# Editing a minibinder against a bacterial Mrr-like domain protein

The target was the bacterial Restriction system protein Mrr-like N-terminal domain-containing protein.

Target sequence: MTDSPDWTWQDGWILMSLFLAHGESGAALHEIIAMADATNHAIPTPKELNSAFTKFTQRDLVEVIDERYVLAAEHLPGIKKAHDGRGGLFKSSDKGCKWLSKANLTLSNDRVIELSDTEVTAAYWQYRKESEQRKPR

Starting binder sequence: MYNSEKYQELMEKLDDLVEEYKKTGDKEKSIEKLEKILKEYADDIDKAPESALYDLFLKMIDQ

Structure prediction before any mutation:
Amino acid sequence: MTDSPDWTWQDGWILMSLFLAHGESGAALHEIIAMADATNHAIPTPKELNSAFTKFTQRDLVEVIDERYVLAAEHLPGIKKAHDGRGGLFKSSDKGCKWLSKANLTLSNDRVIELSDTEVTAAYWQYRKESEQRKPR
Amino acid sequence: MYNSEKYQELMEKLDDLVEEYKKTGDKEKSIEKLEKILKEYADDIDKAPESALYDLFLKMIDQ
């Protein structure tokens, strides 16, 4: 049964951050936070992350495997096309929100993502730690 | 959304550099220009680590 949640700008931001961080095995939370900071100069809150990831997971857009967020392979080409569309990097999050609004994703489960403040803070520190280790310049 | 005029300028310069790379194919020179851009904006991006923007650029040119 199709469900049309209220997709927000923050959902688009988190989707595109995951997409940009996404490697062969998806992305860890700290990698997603790094791309969110790079594209919007801000750190997503636990509330924003939990809302987006819950909606993504319930519609089989994202699966969490070994603490990595994996985008469904069937959606990767469409998300890439949306990201590469008009507006460049500055409009990345807007393009993500638009893609979500048009994707007609089907609600298929009731799983919930519940990252704590501590888990998000730890991921932020991991991102900062890795950034400092890469810049002996 | 963080709407600093300087951050929008930075994003536009990154977009332009990706397009320049697509025309030249010169990765080493594009990275040199990226490093100059990041230094130019260092005071405006002190909350977004240089390495995250570097990785973003590499992702975009990898297609």
């Amino acid at each position: 049964m199709t469900d049309s949640p209220d997709w927000t700008w923050q959902d688009g931001w988190i989707l595109m951050s995951l997409f940009l961080a996404h490697g062969e095995s998806g992305a860890a939370l700290h990698e997603i936070i790094a791309m969110a900071d790079a594209t919007n100069h801000a750190i997503p809150t636990p509330k924003e992350l939990n809302s987006a990831f819950t909606k993504f997971t319930q519609r089989d857009l994202v699966e969490v495997i070994d603490e990595r967020y994996v985008l469904a392979a069937e959606h990767l080409p469409g998300i890439k096309k949306a990201h590469d569309g008009r507006g460049g990097l500055f409009k990345s999050s807007d393009k993500g929100c638009k893609w979500l609004s048009k994707a007609n994703l089907t609600l298929s489960n009731d799983r919930v993502i519940e990252l704590s403040d501590t888990e998000v803070t730890a991921a932020y520190w991991q991102y900062r730690k890795e950034s400092e280790q890469r810049k002996p310049r | 959304m963080y709407n600093s005029e300087k951050y929008q300028e930075l994003m536009e310069k990154l977009d332009d550099l990706v397009e320049e790379y697509k025309k030249t194919g010169d990765k080493e020179k594009s990275i040199e220009k990226l490093e100059k851009i990041l230094k130019e904006y260092a005071d405006d991006i002190d909350k977004a680590p240089e390495s995250a923007l570097y990785d973003l650029f590499l992702k975009m040119i990898d297609q």

All structures and binding effects described here were computed, and none has been tested experimentally.

## Design 1

Given D15M, I45R, A48L and E50F, the model expected diminished binding, so the starting binder remained the parent sequence. In the binder's first helix, Asp15 had hydrogen-bonded to the backbone of target Leu89. Methionine reached target Phe90 but gave up that bond, possibly a poor trade. The other edited positions made little contact before or after.

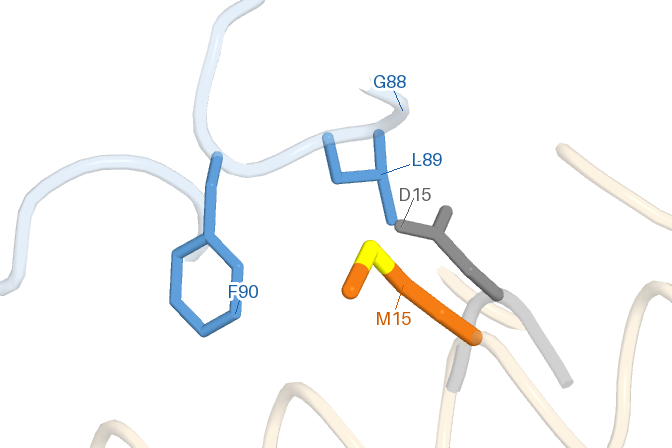
D15M beside target Gly88, Leu89 and Phe90, with the old side chain gray, the new one orange and target residues blue. These views use one predicted model apiece and draw its polar contacts as dashes; a bond that most other predictions lack is treated as absent in the text.

## Design 2

Versus the parent sequence, the variant with Q8L, D15Q, D44N and S51E was predicted to bind about equally well and was not kept. Binder Gln15 preserved the backbone bond, while Glu51 in the third helix exchanged a hydrogen bond to target Ser131 for salt bridges with target Arg134 and Arg137. Reduced packing on target Leu89 and Phe90 may have offset these.

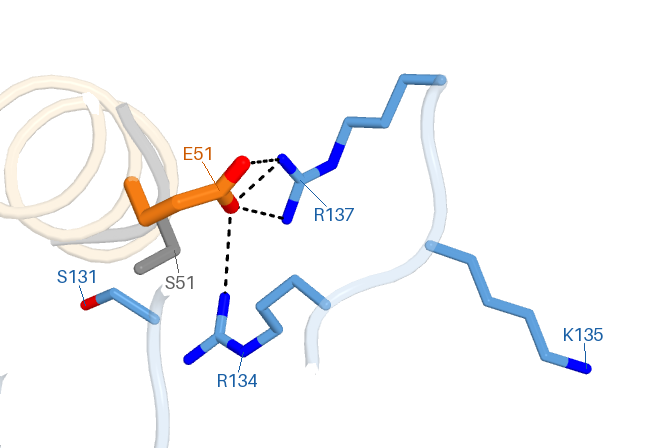
S51E beside target Ser131, Arg134 and Arg137.

## Design 3

Here Q8K, L14I, K47P and S51F raised predicted binding, giving a new parent sequence. Binder Phe51 lay against target Ser131 and Arg134, plausibly burying more surface than serine had. Binder Lys8 and Ile14 maintained existing contacts, while Pro47 relinquished target His41. No single edit could be credited.

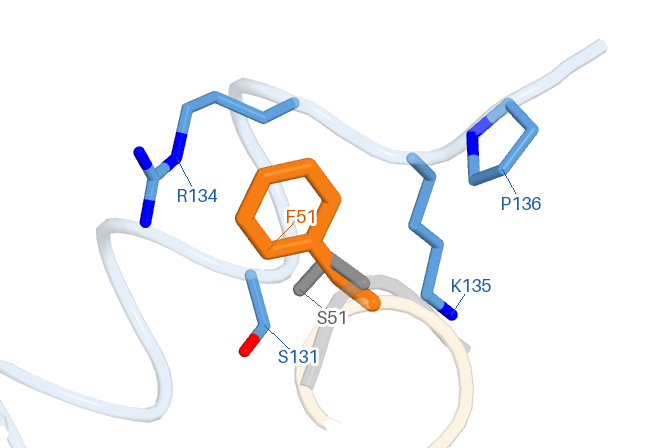
S51F beside target Ser131 and Arg134.

## Design 4

Modeling suggested that, upon I14M, A48F, F51L and L56E, the binder lost much of its affinity, and the edits were discarded. No reliable bound arrangement emerged. Binder Leu56 had nestled among target Leu20, Met35 and Leu89, so placing a charge in that hydrophobic patch was a likely cause.

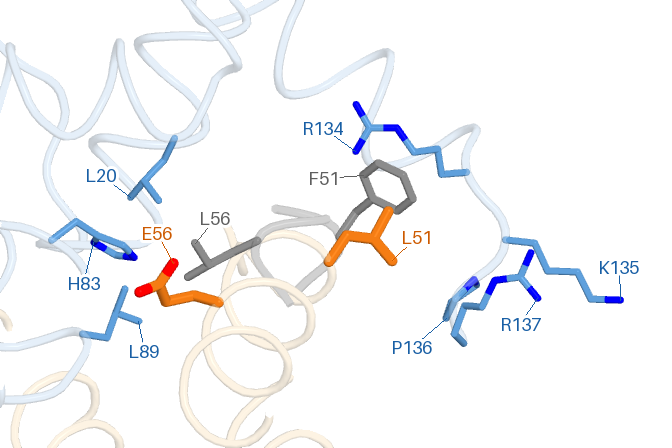
L56E and F51L with target Leu20, Leu89 and Arg134.

## Design 5

Given M11L, D44F, A48P and P49L, the model expected improved binding, and all four were carried forward. Phe44 in the binder's second helix rested on target His41, which aspartate had only grazed. Binder Pro48 added target Tyr127 to its contacts, and binder Asp46 gained a salt bridge with target Arg128. Binder Leu11 and Leu49 kept their predecessors' partners. Proline often suits the start of a helix, so shifting it may have helped seat the third.

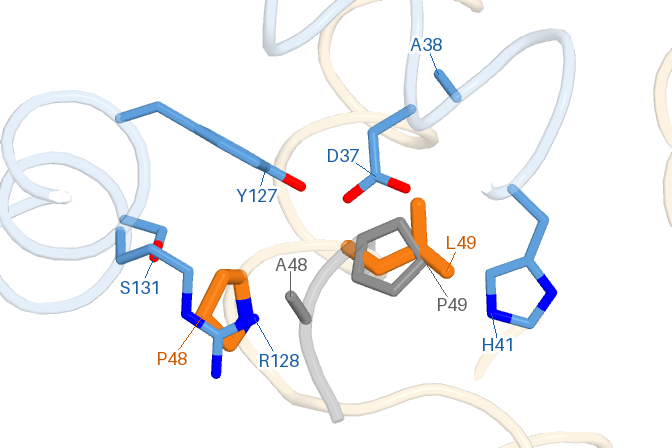
P49L and A48P with target Asp37, His41, Tyr127 and Arg128.

## Design 6

Versus the parent sequence, the variant with P48A, F51S and M60A was predicted to be the weaker binder and was dropped. Binder Ala48 retained its partners, but Ser51 no longer reached target Arg134, and binder Ala60 scarcely met target Leu89. The smaller side chains probably left too little surface buried.

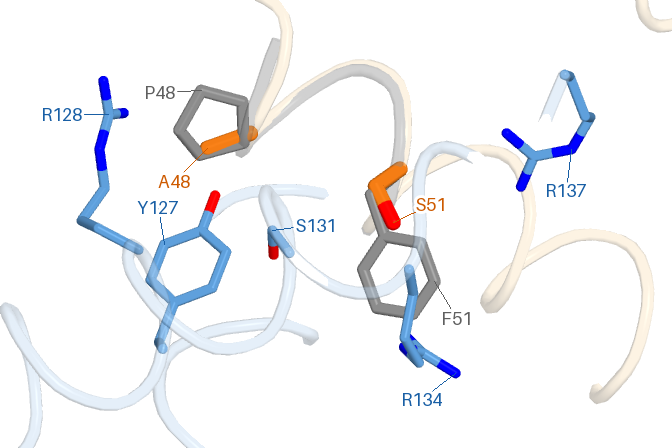
P48A and F51S with target Tyr127, Arg128, Ser131 and Arg134.

## Design 7

Here M1V, D15E, L49R and Y54F sharply lowered predicted binding and were rejected. Binder Arg49 gained a salt bridge to target Asp37 and a hydrogen bond to target His41, though these may not have repaid the cost of partly burying a charge. Binder Phe54 lost tyrosine's hydrogen bond to the backbone of target Arg137. Binder Glu15 kept aspartate's contacts.

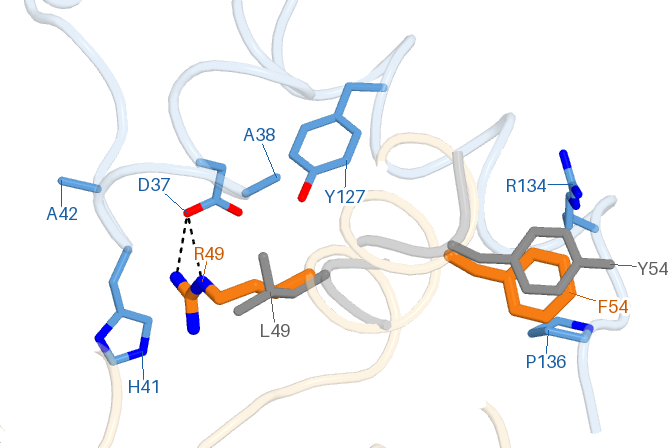
L49R and Y54F with target Asp37, His41, Tyr127 and Pro136.

## Design 8

Modeling suggested that, upon M1S, Y7F and D55I, the binder gained affinity, and this became the parent sequence. Binder Tyr7 had hydrogen-bonded to the backbone of target Asp37 and Ala38; phenylalanine instead lay along target Thr39, Asn40 and His41. Binder Ile55 replaced a charge beside target Met35 and also reached target Pro136, plausibly a better match for these nonpolar neighbors.

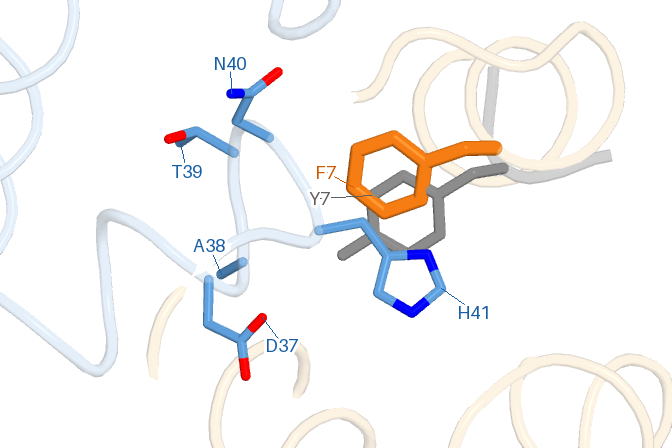
Y7F beside target Asp37 through His41.

## Design 9

Given D15A, K27R, E35A and D46Y, the model expected diminished binding, and the parent sequence stood. Binder Ala15 could not hydrogen-bond to target Leu89, and replacing binder Glu35 and Asp46 removed salt bridges to target Arg137 and Arg128, respectively. A new hydrogen bond from binder Tyr46 to target Asp37 apparently did not compensate.

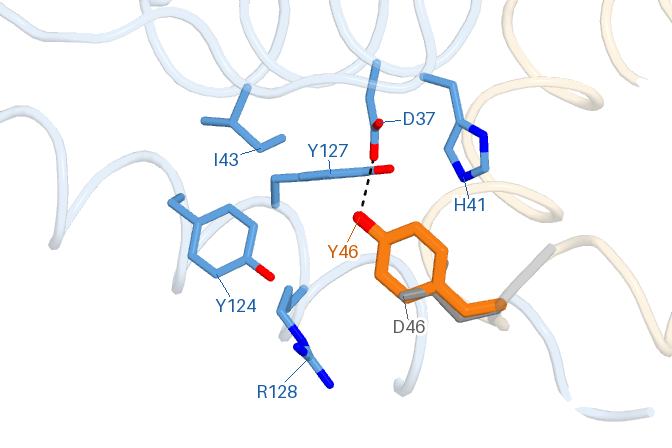
D46Y beside target Asp37 and Arg128.

## Design 10

Versus the parent sequence, the variant with S1T, L11F and L53V was predicted to bind more weakly and was set aside. Binder Phe11 additionally touched target Thr39, and binder Val53 stayed on target Ala38. However, binder Phe7, Phe44 and Asp46 lost contacts, suggesting that the altered side-chain sizes disturbed the surrounding fit.

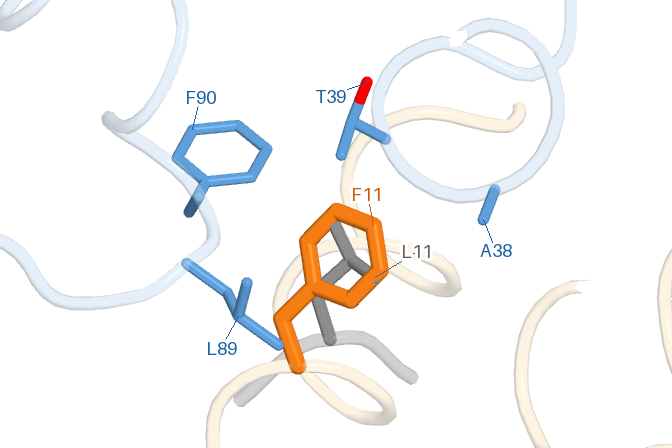
L11F beside target Thr39, Leu89 and Phe90.

## Design 11

Here I14L, L53V, Y54F and L56H greatly lowered predicted binding and were not retained. The more polar binder His56 lost target Met35 and Leu89, while binder Phe54 let go of target Lys135 and Pro136, including a backbone hydrogen bond. Either loss could have mattered; the other two positions kept their partners.

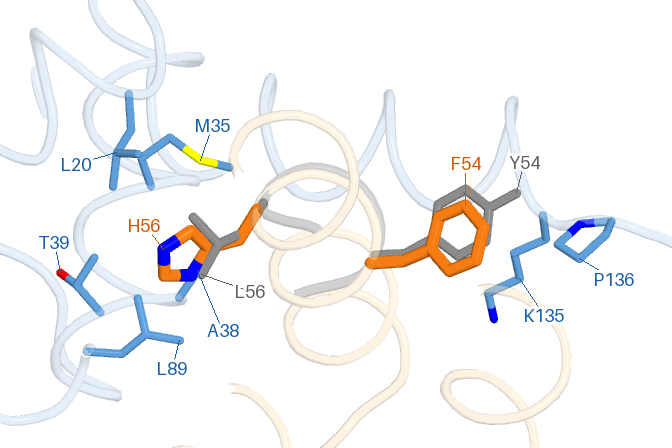
L56H and Y54F with target Leu20, Met35, Leu89 and Pro136.

## Design 12

Modeling suggested that, upon N3Y, D15W, L56Y and K59M, the binder lost a great deal of affinity, so the parent sequence was kept. Binder Trp15 spread onto target His83 and Asp84 but forfeited the backbone bond. Binder Tyr56 still met the hydrophobic patch, yet binder Ile14 and Met60 came off target Leu89. The larger rings may have crowded this region, outweighing new contacts from binder Tyr3 and Met59.

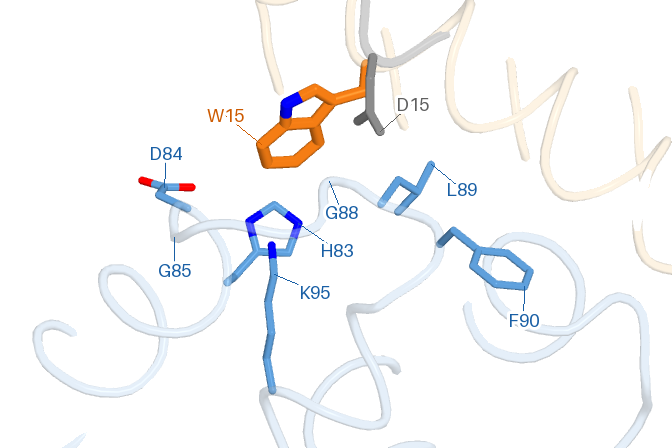
D15W beside target His83, Asp84, Gly88 and Leu89.

## Design 13

Given K27H, L49F and F51Y, the model expected essentially unaltered binding, and the edits were not adopted. Binder Phe49 gained target Ala38 but lost a backbone hydrogen bond to target Tyr127, which binder Tyr51 now touched. Gains and losses seemed to balance.

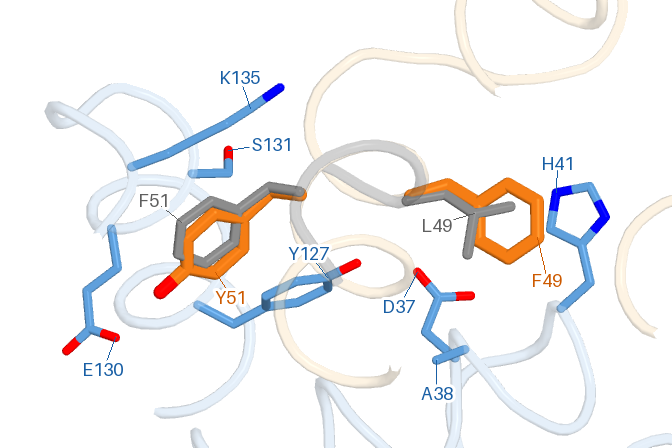
L49F and F51Y with target Ala38, His41, Tyr127 and Ser131.

## Design 14

Versus the parent sequence, the variant with N3K, D15N, A52P and M60K was predicted to be far weaker and was discarded. Binder Pro52 kept alanine's partners, but binder Pro48 and Leu49 lost their backbone hydrogen bonds to target Tyr127, perhaps because proline distorted the helix. Binder Lys60 formed a salt bridge with target Asp84 but also brought charge beside target Leu89.

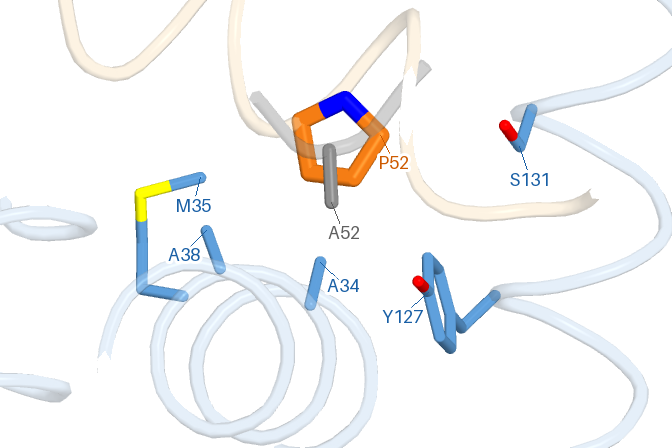
A52P beside target Ala34 and Tyr127.

## Design 15

Here S1N, E35K and A52E lowered predicted binding, leaving the parent sequence in place. Reversing the charge of binder Glu35 broke its salt bridge with target Arg137. Binder Glu52 hydrogen-bonded to target Ser131, but the backbone bonds to target Tyr127 again disappeared, suggesting little room for a side chain larger than alanine.

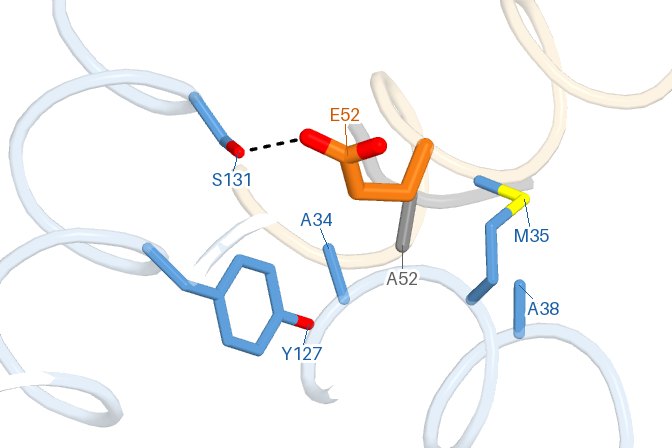
A52E beside target Ala34, Met35, Tyr127 and Ser131.

## Design 16

Modeling suggested that, upon F44M, E50L and F51W, the binder roughly retained its affinity, and the parent sequence stayed. Binder Trp51 added contact with target Tyr127. This may have offset binder Met44 loosening from target His41 and binder Leu50 losing a salt bridge with target Lys135.

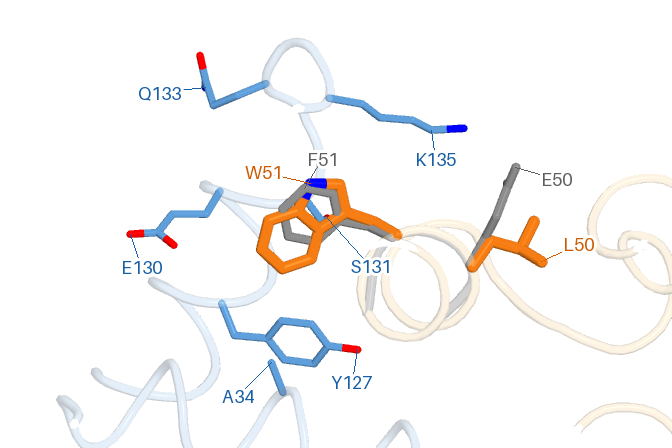
F51W and E50L with target Tyr127, Glu130, Ser131 and Lys135.

## Design 17

Given S1H, E28H, I31L and K59M, the model expected diminished binding, and the edits were dropped. Binder Met59 settled against target Leu20 and Ala21, and binder His1 engaged target Trp9 and Asn40. Binder positions 28 and 31 lost touch with target Arg137, but the contacts did not clearly explain the decline.

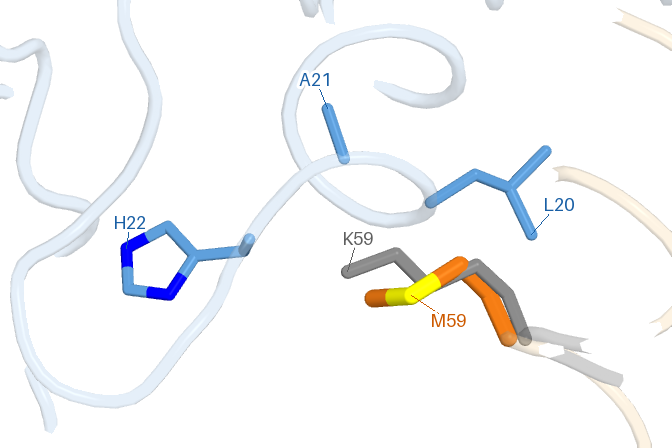
K59M beside target Leu20, Ala21 and His22.

## What the predictions favor

Design 8 was the best overall, with a confidently modeled interface and far better predicted binding than the start. It combined the edits of designs 3, 5 and 8.

Final sequence: SYNSEKFKELLEKIDDLVEEYKKTGDKEKSIEKLEKILKEYADFIDPPLEFALYILFLKMIDQ

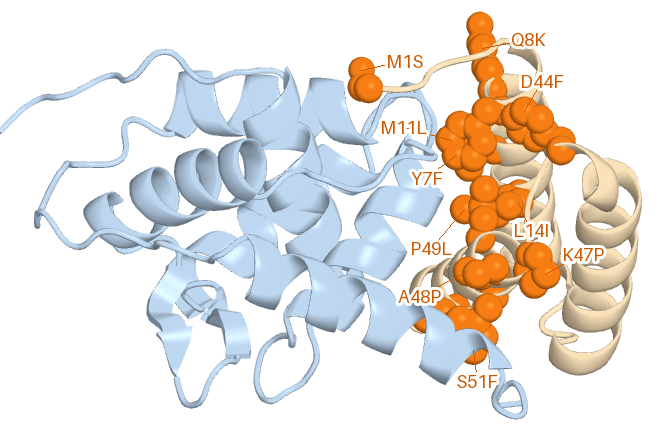
The final complex, with the target pale blue, the binder pale orange and side chains that differ from the start as orange spheres.

Because edits came in groups, preferences at single positions are inferences. The predictions favor a nonpolar center: binder Leu56 against target Leu20, Met35 and Leu89, supported by binder Leu11, Ile14, Leu53, Ile55 and Met60. Around target His41, they favor hydrophobic side chains such as binder Phe7, Phe44 and Leu49. Near target Tyr127 and Ser131, they favor proline at binder position 48, an aromatic ring at 51 and a small alanine at 52.

At the edges, they favor hydrogen bonds from binder Asp15 and Tyr54 to the target backbone, and acidic residues at binder positions 35 and 46 facing target arginines. They disfavor charged or aromatic replacements for binder Leu56, proline or glutamate at 52, and new contacts gained at the expense of established packing and backbone hydrogen bonds.